# Reading a phenylalanine-rich site on an archaeal RNase III domain

A phenylalanine in the middle of a helix, with more phenylalanines along the same stretch, gives this binding site its character. Around that greasy stripe sit lysines at one end, a glutamate to one side and a short loop at the other end. A binder has to satisfy all of them at once.

The target is an RNase III domain-containing protein from Heimdallarchaeum, and RNase III domains are best known for cutting double-stranded RNA. The binder is a 70-residue minibinder. Everything below, structures and outcomes alike, is computed: nobody has measured whether any of these designs binds.

Target: MDNSFLNKKKLNEIINNKQLAKFGDSVVNFVYSYALFKAYNILVGIKVSDYCLSEACKGSPLRDYVGTRKKKGELGDAVEAFIGYIVIQNESKLLEIVSNMVQFFKLTKIALKQPEEAICIKAFSFLIDKLFNEL

Starting design: QEEEEIEELVERFFRFFLRKFLRFLREDEDGDGDSEAWEAMEEMGEQFNEAFAAFADSGDESALEAFLNS

The predicted pose of the binder on its target:
Amino acid sequence: MDNSFLNKKKLNEIINNKQLAKFGDSVVNFVYSYALFKAYNILVGIKVSDYCLSEACKGSPLRDYVGTRKKKGELGDAVEAFIGYIVIQNESKLLEIVSNMVQFFKLTKIALKQPEEAICIKAFSFLIDKLFNEL
Amino acid sequence: QEEEEIEELVERFFRFFLRKFLRFLREDEDGDGDSEAWEAMEEMGEQFNEAFAAFADSGDESALEAFLNS
Repeated sequence: MDNSFLNKKKLNEIINNKQLAKFGDSVVNFVYSYALFKAYNILVGIKVSDYCLSEACKGSPLRDYVGTRKKKGELGDAVEAFIGYIVIQNESKLLEIVSNMVQFFKLTKIALKQPEEAICIKAFSFLIDKLFNEL
Repeated sequence: QEEEEIEELVERFFRFFLRKFLRFLREDEDGDGDSEAWEAMEEMGEQFNEAFAAFADSGDESALEAFLNS
């Protein structure tokens, strides 16, 4: 149940916004990399792939708001725009998102000297579900 | 201790980026994100990513501080 953002048309407009997606690209890279640092003291600058984000989108409730016949890049952009928007609306959500990702890494006990797309997909699937349910 | 100082710097680094982006959005409210404004935003995002990557590769905080001074 959400009280603030449950407007299907508004959410569709947000997640198709290219400027939000460009900001969100930096946010998702930062969140993933910083969470790895906090969880495992691993210092890497990870570029989260379009494939990771698109697969996370497909398995999430966000997929229903993107529209039909969207390409991998557009599905990834939707995730970036979604997360970017949340951070813009509430700056404190950034560190909350990082903490949620840290919790995910610790619960799965994933050794992350090497980023794996399956781990990335699951991490962002977890994050999207959590943020979506908080709408 | 050292982790707390690094975390404080990293968080300041992101907040600086966020504030610049928010100011950019307010100044370009009617612009539609076209041409030079959009390219500047993309470049700032690339500079942000590169600064963090440089810090991650070397542990050198100066990469983050250079971005903060830009």

The central phenylalanine is the target's F30. In the starting model, the binder lays two helices across it. Helix 1 brings V10 and F14, and helix 2 brings F48 and F52. Each step below changes two binder residues and compares the result with the running best, which at first is the starting design.

## Between F30 and L43

Step 1 is F14W + F52N. Binding to the target is what the models examine for this variant, and the predicted result is a loss relative to the running best. The starting design stays in place. F14, on helix 1, lies against the target's V27, F30, V87 and L94, while F52, on helix 2, covers F30 and S33. The variant's model is too uncertain to show what W14 and N52 touch. A likely reason is that asparagine offers a polar group where phenylalanine had covered F30, though the larger tryptophan may share the blame.

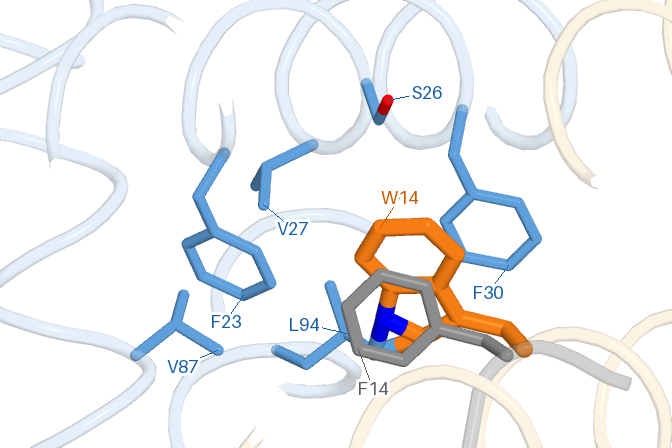
F14W in close-up, with the old side chain in gray, the new one in orange and target residues including V27, F30, V87 and L94 in blue. Dashes in these pictures mark polar contacts in a single prediction; the text goes by what most predictions agree on, which may be fewer bonds.

Step 2 is F55V + A56F, a pair of neighbors on helix 2. In the models, binding deteriorates versus the running best, so the starting design is kept. F55 rests on the target's L43, and the small A56 sits against L43 and V44. The new contacts can't be read with confidence. The pair trims one side chain and greatly enlarges the next, and that shift in bulk may fit the loop poorly. Which half matters more is unknown.

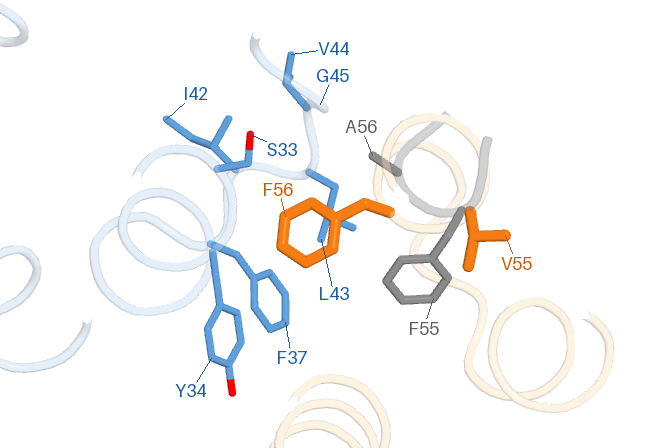
A56F and F55V in close-up, near the target's L43, V44 and G45.

## From Y34 across to I88

Step 3 is E7Q + W38E. In the event of this pair, affinity for the target will probably stay put, and the running best is unchanged. On helix 1, E7 lies against the target's Y34, and Q7 does the same. At the start of helix 2, W38 covers K18, Q19 and K22, whereas E38 only grazes Q19 and K22. Elsewhere, R15 loses its salt bridge with the target's E91 and F21 lets go of I88. One inference is that glutamate's negative charge, close to a lysine, makes up for some of the lost tryptophan surface.

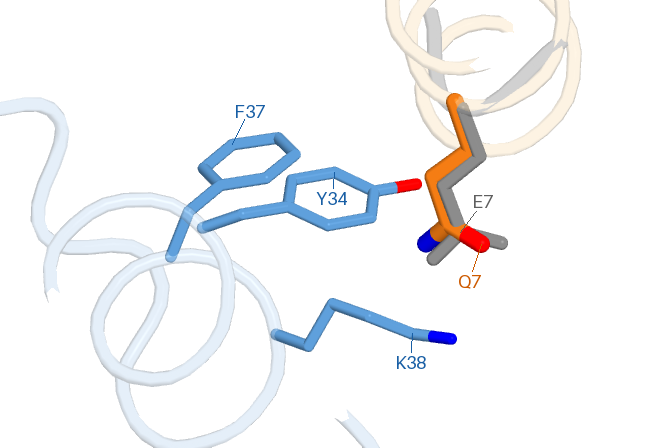
E7Q in close-up, with the target's Y34, F37 and K38.

Step 4 is L22I + F55D. Taken together, these mutations appear to disfavor binding strongly, and the starting design remains the one to beat. L22 is a helix 1 residue that covers the target's I88, and F55 is the helix 2 residue on L43. No reliable contacts can be drawn for the replacements. Leucine to isoleucine is a gentle change, while F55D puts a charge where a greasy ring met a greasy leucine. The aspartate is therefore the likelier problem, though this step alone can't prove it.

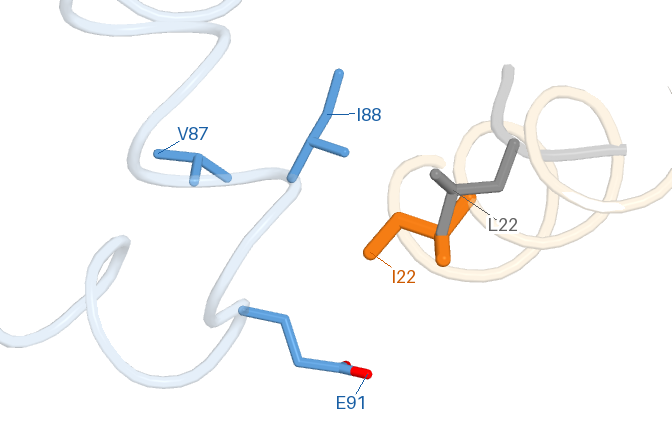
L22I in close-up, with the target's V87, I88 and E91.

Step 5 is L25Y + F52P. For this pair, predicted binding to the target is much lower, and the starting design carries on. L25, near the end of helix 1, makes only light contact with the target's Q19 and I88. F52 matters more on paper, since it covers F30 and S33 from the middle of helix 2. The variant's pose is unreliable. Proline is a poor fit inside a helix, so F52P probably disturbs the helix as well as removing the ring.

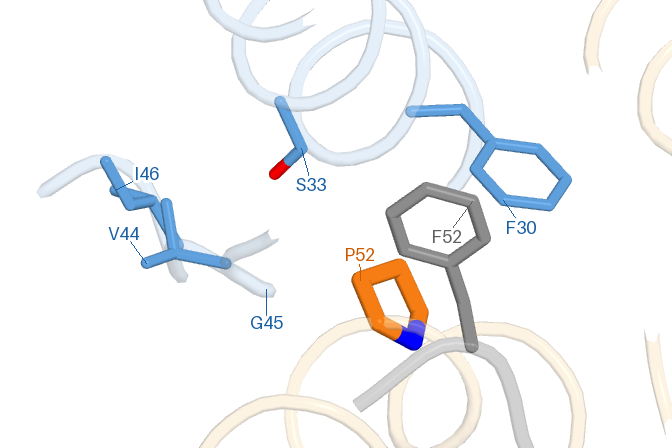
F52P in close-up, with target residues including F30, S33 and V44.

## The K18, Q19 and K22 end

Step 6 is W38E + G45K, where G45 is the binder's own glycine on helix 2. The comparison again concerns binding to the target, and the predicted result is a loss relative to the running best, which stays as it was. W38 covers the target's K18, Q19 and K22, and the binder's G45 just brushes S26. The model gives no dependable view of either new side chain. W38E came through step 3 without a predicted penalty, so suspicion falls on G45K, which puts a long, charged chain where there was none.

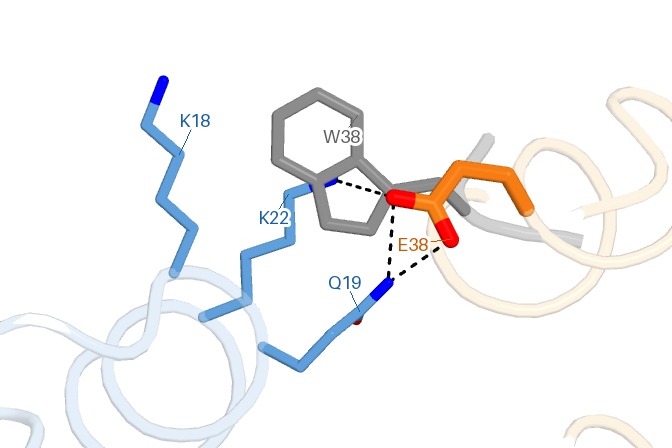
W38E in close-up, with the target's K18, Q19 and K22.

Step 7 is L22R + F48L. Binding is predicted to deteriorate versus the running best, and the starting design holds its place. L22 covers the target's I88, and F48, on helix 2, rests against S26 and F30. What R22 and L48 would touch is unclear from the model. Arginine swaps a greasy side chain for a charged one beside I88, which is a plausible cost. Losing the ring at F48 may be another, and the pair doesn't separate them.

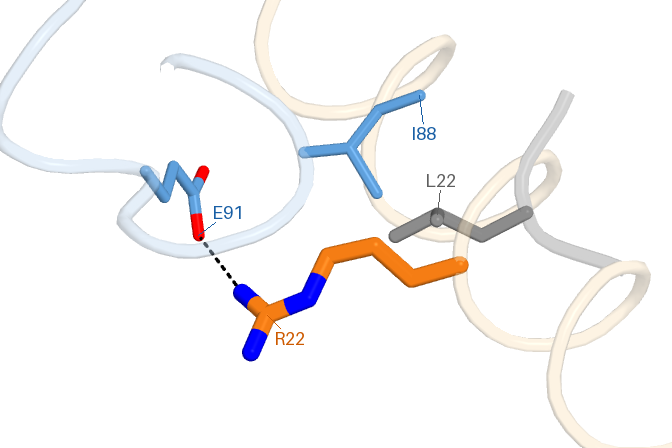
L22R in close-up, with the target's I88 and E91.

Step 8 is L22I + W38E. In the event of this pair, affinity will probably stay put, and the running best doesn't change. Here the model can be read: I22 still covers the target's I88, while E38 keeps only a light touch on Q19. Nearby, L18 picks up V87 and I88, and R19 forms a salt bridge with E91. Those additions may offset what tryptophan gave up. The step also makes L22I look harmless in this setting, which strengthens the case against F55D in step 4.

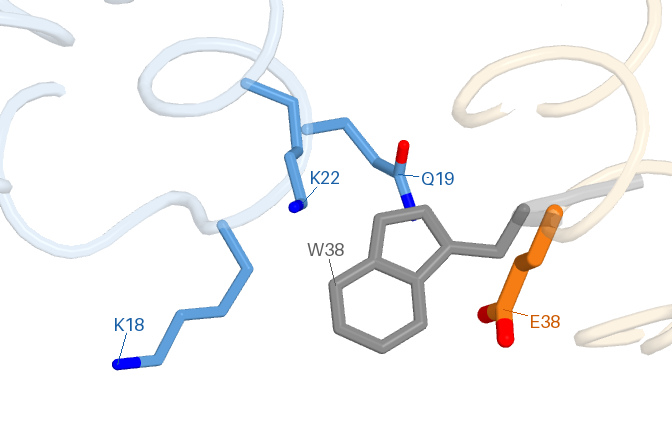
W38E as modelled alongside L22I, with the target's K18, Q19 and K22.

Step 9 is W38D + F48I. Taken together, the two appear to disfavor binding by a wide margin, so the starting design stays. The same two places are involved: W38 over the target's K18, Q19 and K22, and F48 over S26 and F30. The new contacts are not resolved. Isoleucine is greasy but has no aromatic ring, and aspartate is shorter than the glutamate tolerated earlier. Either could contribute.

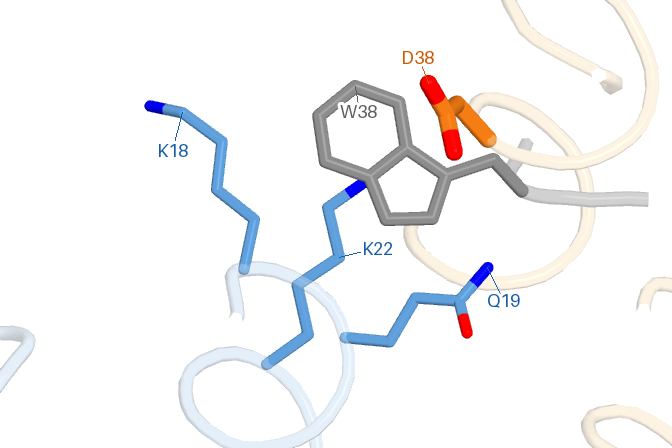
W38D in close-up, with the target's K18, Q19 and K22.

## Around F23 and S26

Step 10 is F17L + F48K. For this variant, predicted binding to the target is lower, and the starting design is retained. F17, on helix 1, covers the target's F23 and S26, and F48 approaches S26 and F30 from helix 2. The model doesn't settle where L17 and K48 go. Both mutations remove a ring, and F48K also places a positive charge near greasy F30, which probably suits it badly.

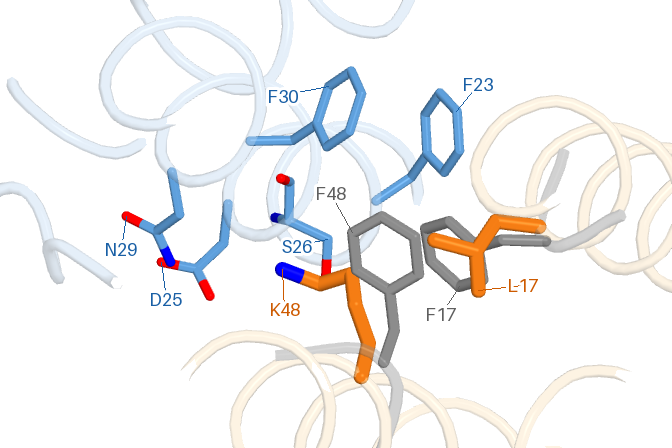
F17L and F48K laid onto the earlier design's pose, with target residues including F23, S26 and F30.

Step 11 is D28E + F48L. Binding to the target is compared once more, and the predicted result is a loss relative to the running best, which stands. D28, at the end of helix 1, only skims the target's Q19. F48 has the larger contact, with S26 and F30. The replacements can't be placed reliably. D28E keeps the charge and adds a little length, so F48L looks like the likelier cause, perhaps because leucine covers F30 less fully than a ring does.

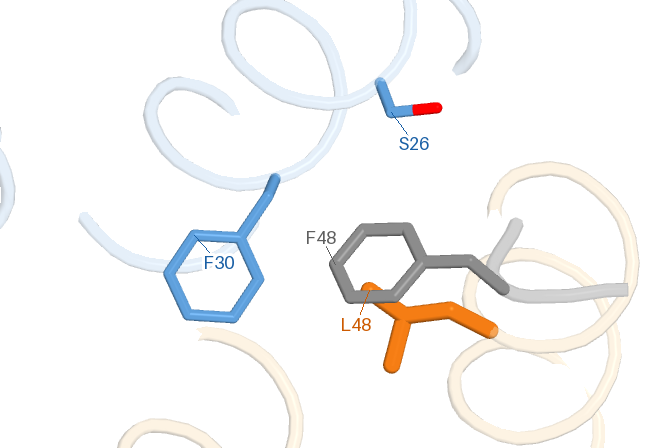
F48L in close-up, with the target's S26 and F30.

Step 12 is E11Y + F17Y, both on helix 1. Binding is predicted to hold steady versus the running best, so nothing is carried forward. E11 has a hydrogen bond to the target's Y34 and also lies against Y34 and L95. Y11 keeps only L95. Y17 holds on to F23 and S26 and adds a hydrogen bond to S26. Further off, E7 trades its contact with Y34 for a salt bridge with K38, F14 gains F23 and F21 gains Q19, while I6 loses F37 and F55 loses L43. The gains and losses plausibly cancel.

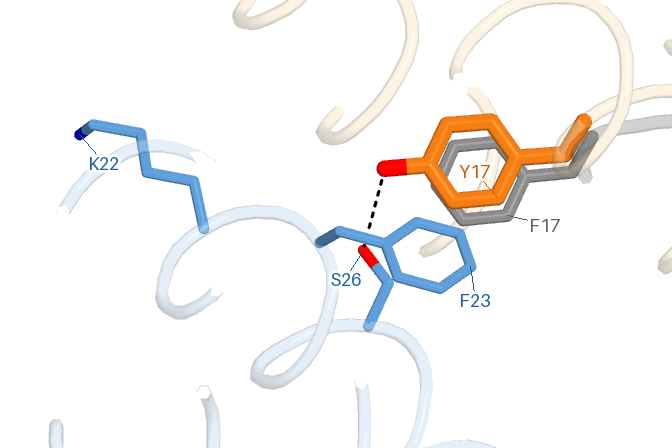
F17Y in close-up, with the target's K22, F23 and S26.

Step 13 is E7W + F21Y. In the event of this pair, affinity for the target will probably decrease, and the starting design is still the running best. E7 sits against the target's Y34, and F21, further along helix 1, covers F23 and I88. Neither new residue has a trustworthy pose. E7W gives up a negative charge near K38 and adds a lot of bulk, which may be the trouble, but F21Y can't be cleared.

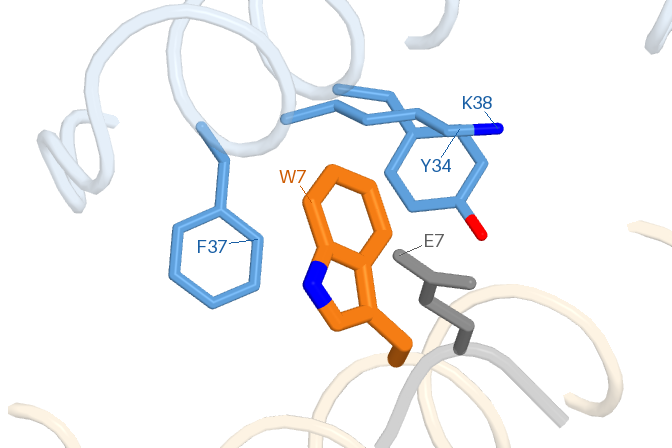
E7W in close-up, with the target's Y34, F37 and K38.

## The L43 to G45 loop

Step 14 is A56M + G59E. Taken together, these mutations appear to favor binding, and the variant becomes the running best. A56 touches the target's L43 and V44. M56 reaches S33, L43, V44 and G45, and its backbone hydrogen-bonds with the backbone of V44. G59, in the loop after helix 2, had no steady contact, whereas E59 lies against L43. E3 also gains F37, E7 a salt bridge with K38, and F14 contact with F23. In exchange, R15 leaves E91, F21 leaves I88 and F55 leaves L43. Methionine's longer, greasy chain probably suits this loop, but G59E came with it and may share the credit.

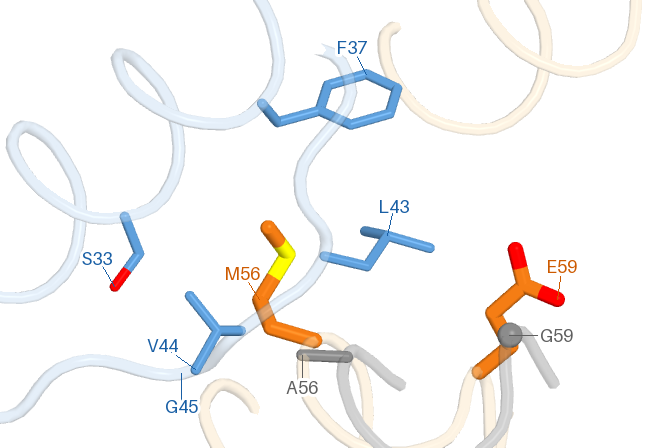
A56M and G59E in close-up, with target residues including S33, L43, V44 and G45.

Step 15 is I6V + D57N, built on the new running best. For this pair, predicted binding to the target is lower, and the design with M56 and E59 is kept. I6 covers the target's F37 near the start of helix 1, and V6 still does. D57 hydrogen-bonds to the backbone of the target's G45, and so does N57. The listed contacts therefore don't explain the drop. Valine is smaller and asparagine has no charge, but neither fact settles the matter.

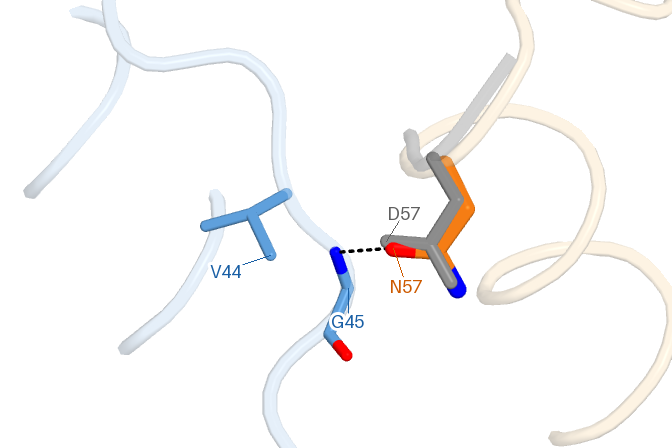
D57N in close-up, with the target's V44 and G45.

## From F23 out to N41

Step 16 is F17K + F48Y. Binding to the target is examined as before, and the predicted result is a large loss relative to the running best, which is unchanged. F17 covers the target's F23 and S26, and F48 covers S26 and F30. The modelled interface is too unsure to show new contacts. F17K replaces a ring with a charged chain against F23, a probable cause given that F17Y was tolerated in step 12. F48Y may add to it.

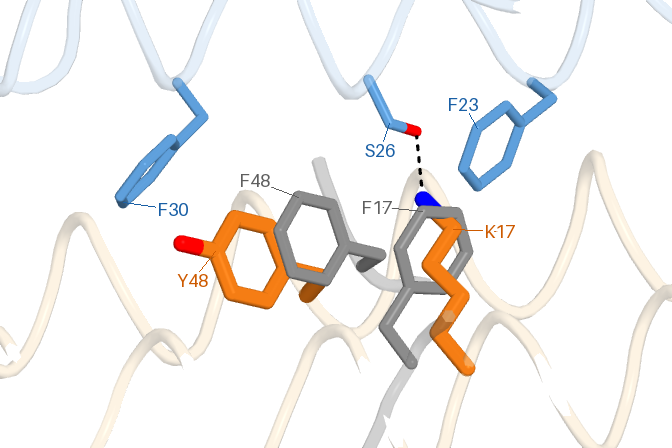
F17K and F48Y in close-up, with the target's F23, S26 and F30.

Step 17 is E2R + E5R, near the start of helix 1. Binding is predicted to improve greatly over the running best, and the variant takes its place. Neither glutamate had a steady contact with the target. R2 now grazes N41, and R5 still touches nothing steadily. I6 gains L43, while R19 loses its salt bridge with E91 and F48 loses F30. These contacts are too slight to account for so large a gain. One possibility is that the arginines ease the repulsion within a crowded run of glutamates.

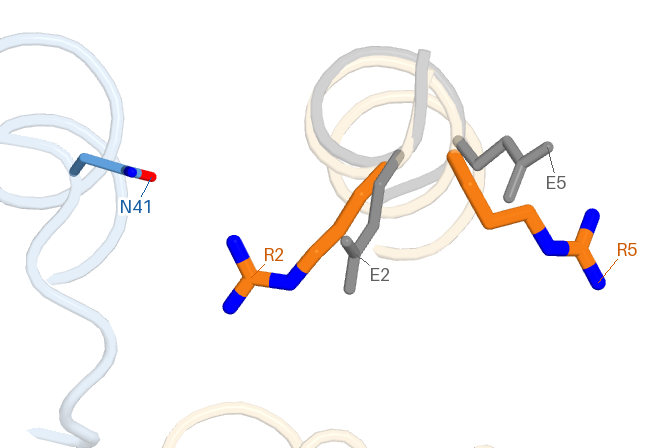
E2R and E5R in close-up, with the target's N41.

The overall best is thus the starting design plus E2R, E5R, A56M and G59E, and it is predicted to be far better than the start.

Final design: QREERIEELVERFFRFFLRKFLRFLREDEDGDGDSEAWEAMEEMGEQFNEAFAAFMDSEDESALEAFLNS

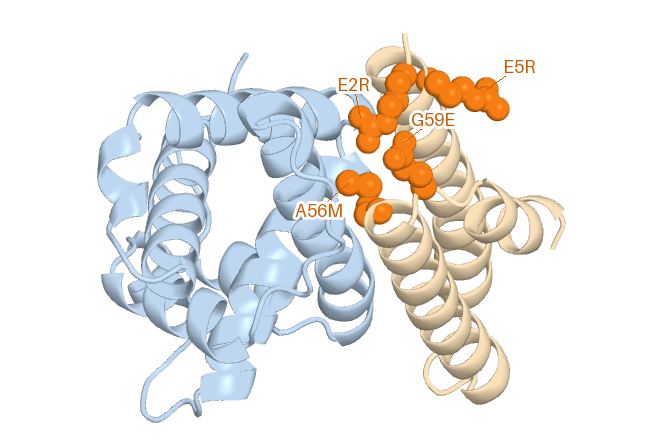
The whole final complex, with the target in pale blue, the binder in pale orange and the side chains that differ from the start as orange spheres.

## What this target wants from a binder

The predictions favor greasy, mostly aromatic side chains along the target's F23, F30 and F37. In the final model, F14, F17 and F52 do much of this work, with V10 and I6 filling in and F48 resting on S26. Every change tried at F48 (leucine, isoleucine, lysine or tyrosine) came in a losing pair. None was tested alone, but keeping phenylalanine there is the safer choice. F52 lost as asparagine and as proline, again always with a partner. At F17, an aromatic ring looks useful: tyrosine held steady, while leucine and lysine sat in losing pairs.

Beside I88, position 22 seems to want a greasy side chain. Isoleucine was tolerated once, and arginine appeared only in a loss. Near K18 and K22, tryptophan is good but not essential, since glutamate at position 38 held steady in two of its three pairings. Negative charge also suits this end, where E42 and E46 sit close to K22.

At the L43 to G45 loop, a long, flexible, greasy residue such as M56 is favored, with E59 as a possible helper. D57 is worth keeping for its hydrogen bond to the backbone of G45, although its own importance is untested. At the start of helix 1, arginines at positions 2 and 5 are strongly favored as a pair, for reasons the contacts leave open.

What the predictions advise against is charge pushed into the greasy stripe, proline within helix 2, and bulk added without room for it. Because every step changed two residues, these remain leads to test one mutation at a time.